# Mutating a minibinder against ribosomal silencing factor RsfS

Target, bacterial ribosomal silencing factor RsfS: MAKAEAHLALSRLDDPRRQAARARTRTGDPEATARRAAAAALEKKAGDVVLIDLRKHSSYADFLVVCSGTNDRQLEAIAEGVEKTLRESGERPIGSEGARGGRWVLLDFGDVVVHVFAEDERAYYDLEGLWSDAPVEHVGGSV

Starting minibinder: MDEEERRAEIERLLSYIAFISAVIERLERKGEDGDDPVVYSMLRYYRKRRETLERELRELMAEE

Predicted complex (target, then binder):
Amino acid sequence: MAKAEAHLALSRLDDPRRQAARARTRTGDPEATARRAAAAALEKKAGDVVLIDLRKHSSYADFLVVCSGTNDRQLEAIAEGVEKTLRESGERPIGSEGARGGRWVLLDFGDVVVHVFAEDERAYYDLEGLWSDAPVEHVGGSV
Amino acid sequence: MDEEERRAEIERLLSYIAFISAVIERLERKGEDGDDPVVYSMLRYYRKRRETLERELRELMAEE
Repeated sequence: MAKAEAHLALSRLDDPRRQAARARTRTGDPEATARRAAAAALEKKAGDVVLIDLRKHSSYADFLVVCSGTNDRQLEAIAEGVEKTLRESGERPIGSEGARGGRWVLLDFGDVVVHVFAEDERAYYDLEGLWSDAPVEHVGGSV
Repeated sequence: MDEEERRAEIERLLSYIAFISAVIERLERKGEDGDDPVVYSMLRYYRKRRETLERELRELMAEE
């Protein structure tokens, strides 16, 4: 029920002038933030780095960045690299979750949310499938 | 805040809550046994996020 009401309410949100006016009060460019996060993940050799563009699908976040690591040390390195790179651009996470050395790490930058998964967990939970209609771009490793 | 801006923000919050609720539902189905530490951590994060957004929505709807 709440989902259907939210979808009906969203039909009026596709006016770009209203969305642009609201966005100016925060960060200027969430796409650039997401691409910076993806590049940082690639620098740490993250696998299957994807950008999911949610700007017209749900409005929850503007982008999801989803990527994989092969072991817990790599997951930590990817998360630390993303956080360091974005901090150098003046962006700090508003939240983070996951076990240090665990199988999943989340970094929440507000308009951009980054998921770092162990490979098996990424396939099992398949969060990407929830919004299969959203545009997905493979970054760096998929031509 | 005028009425049009308030409606737009209410619509944004509803959209955020719907997205998070879908994530929670997927995670609840995948982790039915309830002892998976990855599922527990993801649910904890998304439930807390939803609670915060629901509070913001209630506060915004109470403004007149």

All structures and outcomes described here were computed, not measured.

## Trial 1: p.Tyr16Phe and p.Tyr46Phe

Two binder tyrosines lost their hydroxyls. Tyr16, in helix 1, had packed against the target's Ser59 and Tyr60 and hydrogen-bonded to the Ser59 backbone. Tyr46, in helix 2, had touched and hydrogen-bonded to target His115.

The variant was a poorer predicted binder than the starting design. It could not be placed reliably on the target, so the lost hydrogen bonds were only a possible explanation.

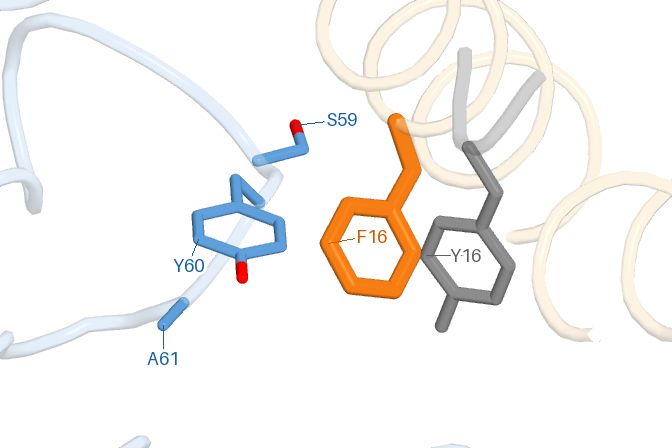
The p.Tyr16Phe site near target Ser59 and Tyr60, with the old side chain gray, the new one orange and target residues blue. The close-ups each come from a single predicted structure, whose polar contacts are dashed; the text follows the consensus of the predictions, so the two can differ.

## Trial 2: p.Ser15Tyr

Binder Ser15, in helix 1, only grazed target Ser58. Tyrosine there gave a poorer predicted binder, and the starting design remained the current lead. With no trustworthy pose, there were no contacts to explain the decline.

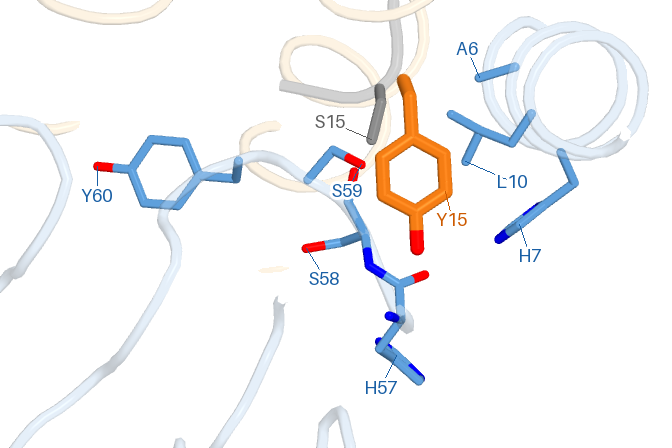
The p.Ser15Tyr variant laid onto the earlier pose, near target His57, Ser58 and Ser59.

## Trial 3: p.Tyr16Lys and p.Arg26Tyr

Binder Tyr16, beside target Ser59 and Tyr60, became lysine. Farther along helix 1, tyrosine replaced Arg26, which had formed a salt bridge and a backbone hydrogen bond with target Asp126 and rested against Leu130.

The pair made a better predicted binder and became the current lead. Lys16 still lay against target Tyr60, while Tyr26 kept the Leu130 contact and hydrogen-bonded to the backbone of Tyr125. A ring may have suited this leucine-rich patch better than a charge, although neither mutation was isolated. The gain came despite binder Tyr46 losing target His115 and binder Leu27 losing Leu127.

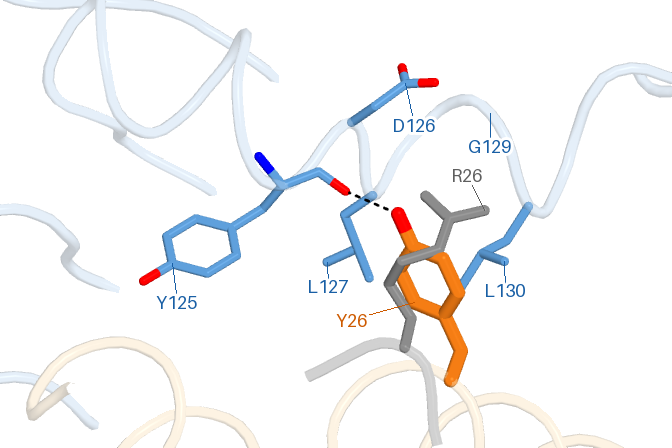
The p.Arg26Tyr site with target Tyr125, Asp126 and Leu130.

## Trial 4: p.Leu14Val and p.Ser15Asp

In helix 1 of the current lead, Leu14 had no lasting target contact, and Ser15 hydrogen-bonded to target Ser58. Changing both produced a far poorer predicted binder.

Neither new residue held a steady contact, the binder shifted, and its Lys48 lost a salt bridge to target Glu97. Valine and aspartate both favor helices less than leucine does, so a weakened helix 1 was one possible cause.

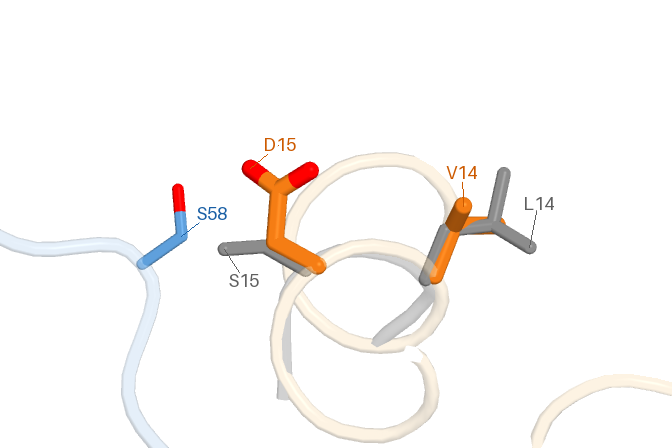
The p.Ser15Asp and p.Leu14Val sites with target Ser58, the old binder laid onto the new pose.

## Trial 5: p.Phe19Ser

Binder Phe19, in helix 1, lay against target Ser58, Ser59 and Trp131. With serine in its place, the design was a better predicted binder and took over as the current lead.

Ser19 touched Ser59 and hydrogen-bonded to it and to the Tyr60 backbone. Binder Tyr46 also regained its hydrogen bond to target His115, though Lys48 lost its salt bridge. A small side chain probably let the helix sit more comfortably against this target loop.

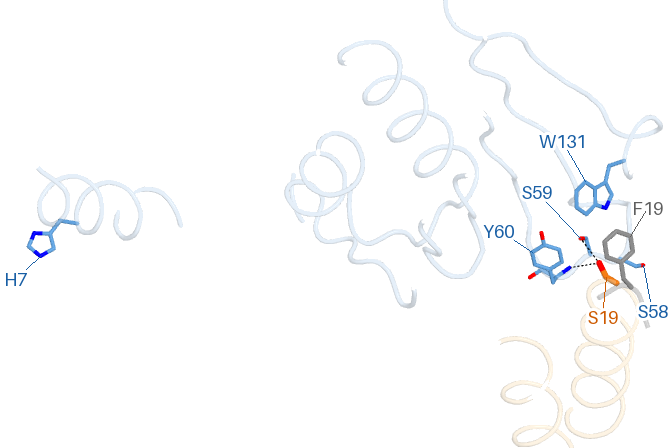
The p.Phe19Ser site with target Ser58, Ser59, Tyr60 and Trp131.

## Trial 6: p.Tyr26Arg and p.Tyr45Ile

Binder Tyr26 had covered target Tyr125, Leu127 and Leu130 and bonded to the Tyr125 backbone. Tyr45, in helix 2, had lain across the target's strands at Glu97, Leu106 and Asp108, hydrogen-bonding to the last.

A far poorer predicted binder resulted, with no dependable pose. Arginine at 26 had been compatible with a defined pose in the starting design, which cast suspicion on the loss of Tyr45's ring and hydroxyl without proving it responsible.

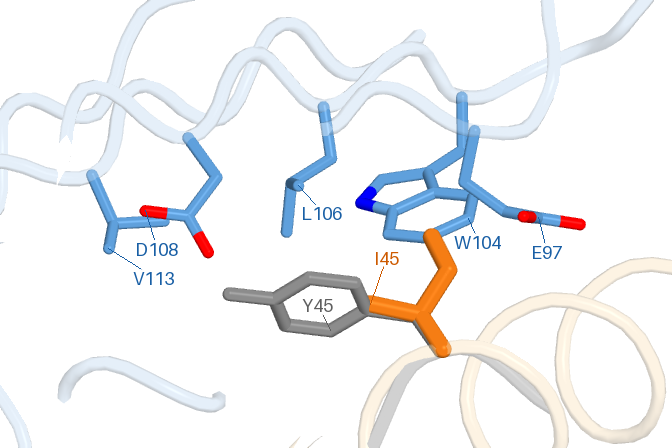
The p.Tyr45Ile site laid onto the earlier pose, with target Glu97, Leu106 and Asp108.

## Trial 7: p.Ala22Lys, p.Val39Ala and p.Ser41Ala

Binder Ala22, in helix 1, made no consistent target contact. Early in helix 2, Val39 touched target Tyr125 and Ser41 touched Trp104.

Together the mutations yielded a better predicted binder, the new current lead. Lys22 stayed clear of the target. Ala39 kept its Tyr125 contact and added a hydrogen bond through its own backbone, while Ala41 met both Ala99 and Trp104. Binder Leu27, Pro37 and Val38 gained contacts with target Tyr125, Arg100 and Ala99, respectively. The small, helix-favoring alanines may have let helix 2 settle closer, but no single mutation could be credited.

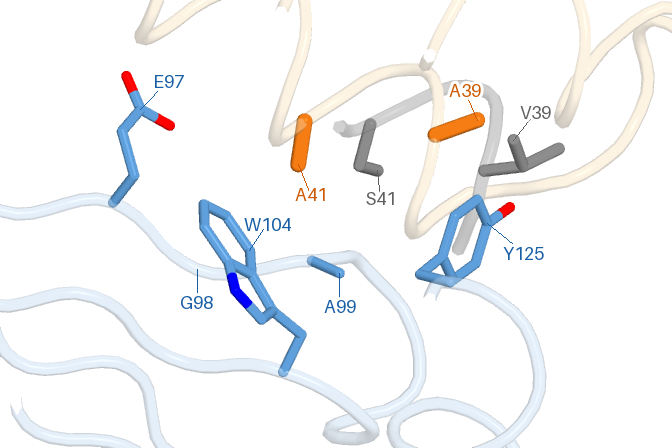
The p.Ser41Ala and p.Val39Ala sites with target Ala99, Trp104 and Tyr125.

## Trial 8: p.Tyr26His, p.Lys30Glu and p.Ala41Asp

Binder Tyr26 had contacted target Tyr125 and Leu130, and Ala41 had sat against Ala99 and Trp104. Lys30, at the end of helix 1, had packed against target Tyr124 and Tyr125 and hydrogen-bonded to Tyr124.

This combination was a poorer predicted binder than the current lead. His26 kept the bond to the Tyr125 backbone but no longer packed against that residue. Glu30 retained only part of the hold on Tyr124, Asp41 lost Ala99, and binder Pro37 and Val38 lost their recent gains. Charge in the snug site at 41 plausibly contributed.

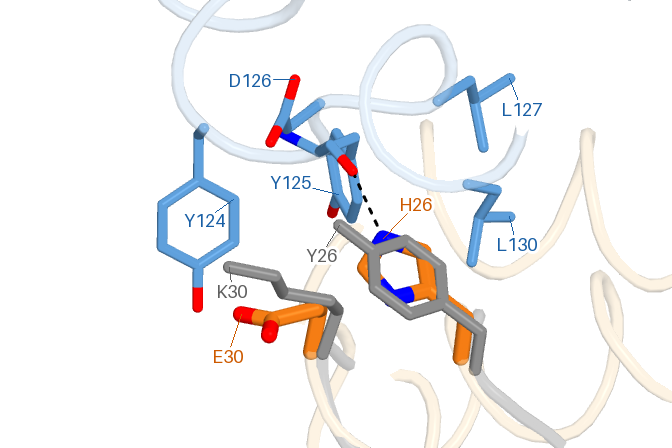
The p.Tyr26His and p.Lys30Glu sites with target Tyr124, Tyr125 and Leu130.

## Trial 9: p.Ser19His, p.Lys30Ile and p.Arg49Trp

Binder Ser19 had hydrogen-bonded to target Ser59, and Lys30 to Tyr124. Arg49, in helix 2, had formed a salt bridge with target Asp108 and bonded to the Tyr60 backbone.

The three mutations made the design a poorer predicted binder. His19 bonded to the backbone of target His57 and touched Ser58, Ser59 and Trp131, much as phenylalanine had. Ile30 kept its packing but lost a hydrogen bond, and Trp49 merely leaned on Tyr60. Renewed bulk at 19 was a reasonable suspect, though the other changes could have mattered too.

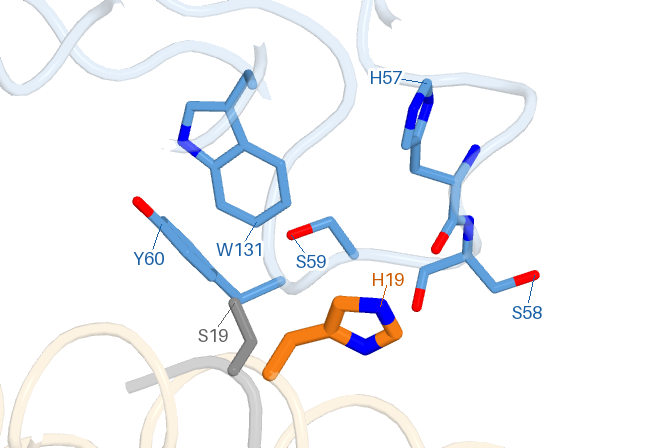
The p.Ser19His site with target His57, Ser58, Ser59 and Trp131.

## Trial 10: p.Ser15Ala, p.Tyr26Leu and p.Arg49Leu

Three polar binder residues became nonpolar: Ser15, which brushed target Ser58; Tyr26, which bonded to the Tyr125 backbone; and Arg49, which paired with Asp108.

The variant was about as good a predicted binder as the current lead, which was kept. In a shifted pose, Ala15 packed against target Ser58, Leu26 against Leu127 and Leu130, and Leu49 against Tyr60. Nonpolar contact may have compensated for the missing polar bonds, which appeared dispensable here.

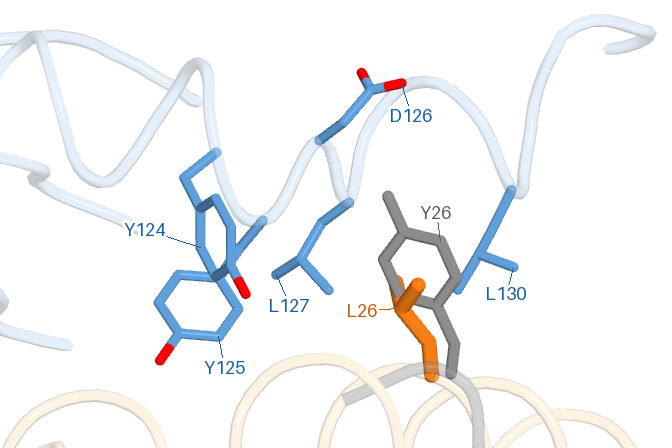
The p.Tyr26Leu site with target Tyr125, Leu127 and Leu130.

## Trial 11: p.Tyr26His and p.Ala41Glu

Binder Tyr26, beside target Tyr125 and Leu130, changed along with Ala41, beside Ala99 and Trp104. The result was a poorer predicted binder.

His26 kept the backbone hydrogen bond and the Leu130 contact. Glu41 retained alanine's neighbors but brought its negative charge close to target Glu97, and binder Leu27, Pro37 and Val38 each lost a contact. Repulsion was a likely contributor, although both trials with an acid at 41 also carried His26.

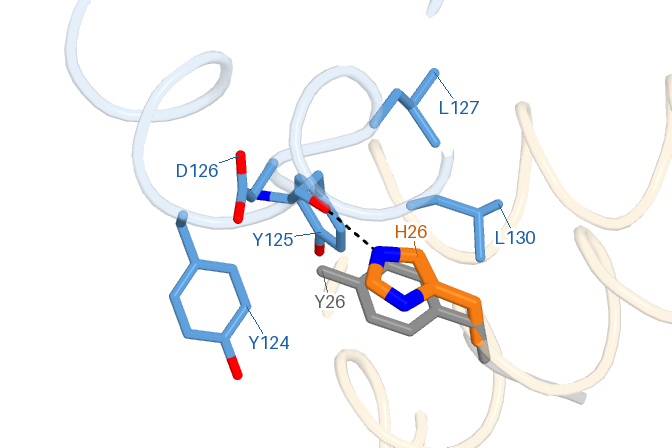
The p.Tyr26His site with target Tyr125 and Leu130.

## Trial 12: p.Lys16Val, p.Ile20Arg and p.Arg44Val

Binder Lys16 and Ile20, a turn apart in helix 1, both rested on target Tyr60. Arg44, in helix 2, formed a salt bridge with target Glu97.

The triple mutant was a far poorer predicted binder. Val16 and Arg20 still reached Tyr60, but Val44 scarcely met Glu97. The pose moved, and binder Arg49 lost its bond to the Tyr60 backbone. Removing the salt bridge and putting charge into a nonpolar contact could each have hurt.

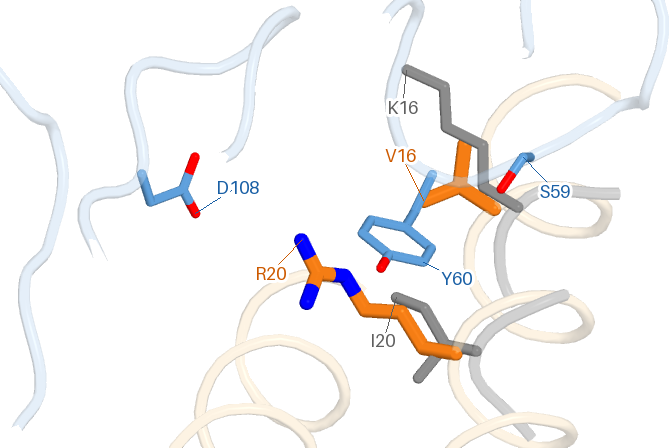
The p.Lys16Val and p.Ile20Arg sites with target Ser59, Tyr60 and Asp108.

## Trial 13: p.Ser19Ala

Binder Ser19 had touched and hydrogen-bonded to target Ser59. Removing its hydroxyl left an essentially equivalent predicted binder, and the current lead stayed.

Ala19 kept the packing without the hydrogen bond. This suggested that the gain in trial 5 came mainly from shedding bulk.

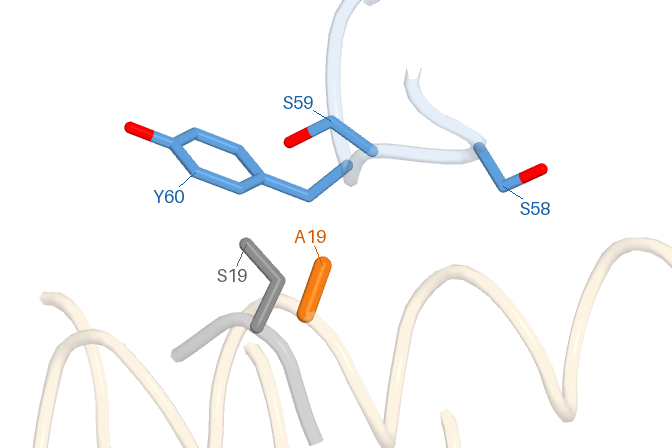
The p.Ser19Ala site with target Ser58, Ser59 and Tyr60.

## Trial 14: p.Ser15Phe

Binder Ser15 lay at the fringe of the interface, just reaching target Ser58. Phenylalanine made neither a better nor a poorer predicted binder and was not adopted.

The ring was equally marginal in its contact with Ser58. Size alone was therefore unlikely to explain the tyrosine result in trial 2, although the surrounding design had since changed.

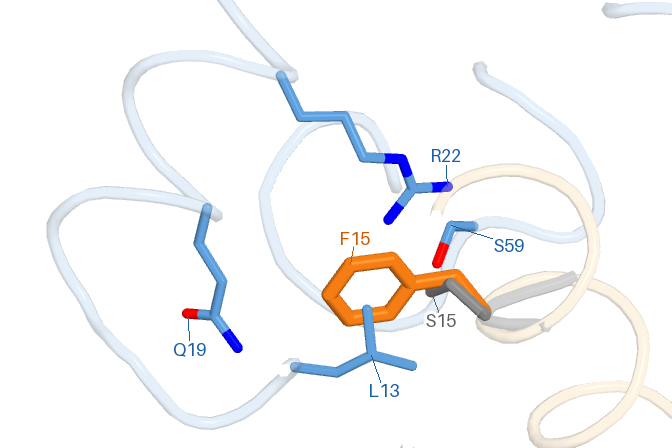
The p.Ser15Phe site with target Leu13, Gln19, Arg22 and Ser59, the old binder laid onto the new pose.

## Trial 15: p.Ser15Gly and p.Met42Ala

Binder Ser15 skimmed target Ser58, while Met42, in helix 2, nestled among target Trp104, Phe117, Tyr125 and Leu127. Shortening both gave a far poorer predicted binder.

Gly15 remained peripheral, and Ala42 reached only Trp104. Binder Pro37, Val38 and Tyr46 also lost packing, despite new contacts from Lys22 and Tyr26. An emptied hydrophobic pocket was the likeliest cause, though glycine could also have loosened helix 1.

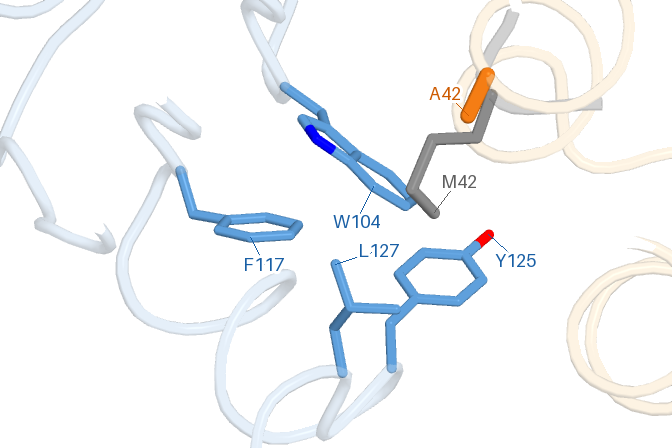
The p.Met42Ala site with target Trp104, Phe117, Tyr125 and Leu127.

## Trial 16: p.Tyr26His, p.Ala39Val and p.Arg49Lys

Binder Tyr26 and Ala39 had both packed against and hydrogen-bonded to target Tyr125, and Arg49 had engaged Asp108 and Tyr60. The variant was a comparable predicted binder and did not displace the current lead.

His26 kept its hydrogen bond, Val39 kept only packing, and Lys49 preserved the salt bridge. Histidine's apparent tolerance here pointed toward the acidic substitutions as the trouble in trials 8 and 11.

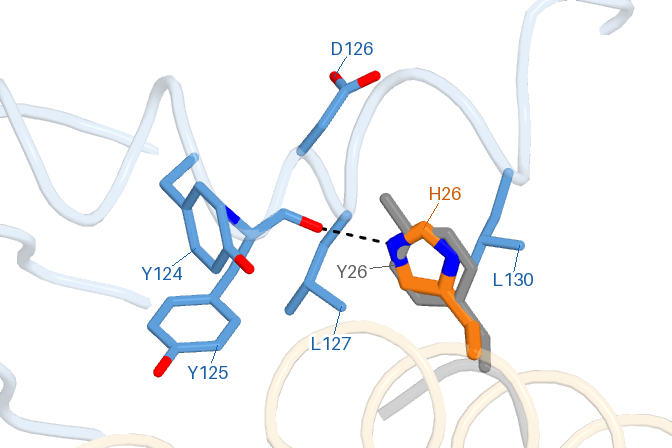
The p.Tyr26His site with target Tyr124, Tyr125 and Leu130.

## The final design

The best design came from trial 7 and carried p.Tyr16Lys, p.Phe19Ser, p.Ala22Lys, p.Arg26Tyr, p.Val39Ala and p.Ser41Ala. It was a far better predicted binder than the start, with a confidently modelled interface.

Final sequence: MDEEERRAEIERLLSKIASISKVIEYLERKGEDGDDPVAYAMLRYYRKRRETLERELRELMAEE

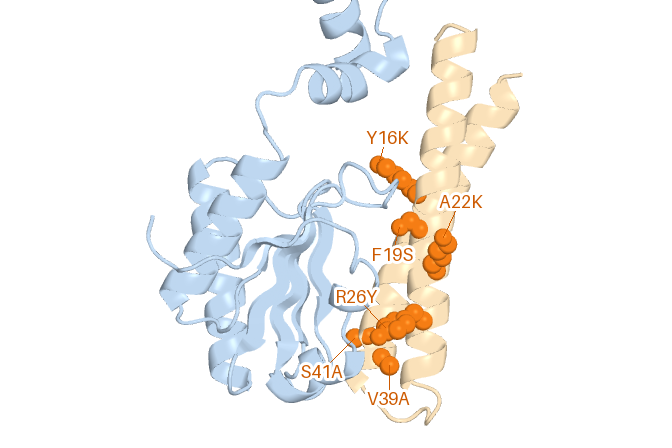
The final complex, with the target pale blue, the binder pale orange and the changed side chains as orange spheres.

## What RsfS wants from a binder

On helix 2, the predictions favored a long nonpolar residue, Met42, in the pocket formed by target Trp104, Phe117, Tyr125 and Leu127, with Val38 packed nearby and a small, uncharged residue at 41. They also favored keeping binder Tyr45 against target Leu106 and Asp108, Tyr46 near His115, and Arg44 opposite Glu97. Most of this evidence came from combined mutations.

On helix 1, they favored serine or alanine at 19, Lys16 and Ile20 against target Tyr60, and Lys30 beside Tyr124. Position 26, facing target Leu130, accepted tyrosine, leucine or histidine, and position 49 on helix 2 did not strictly need its charge. The predictions argued against bulk at 19, acids at 41, and combinations that stripped the side chains at 42, 44 or 45.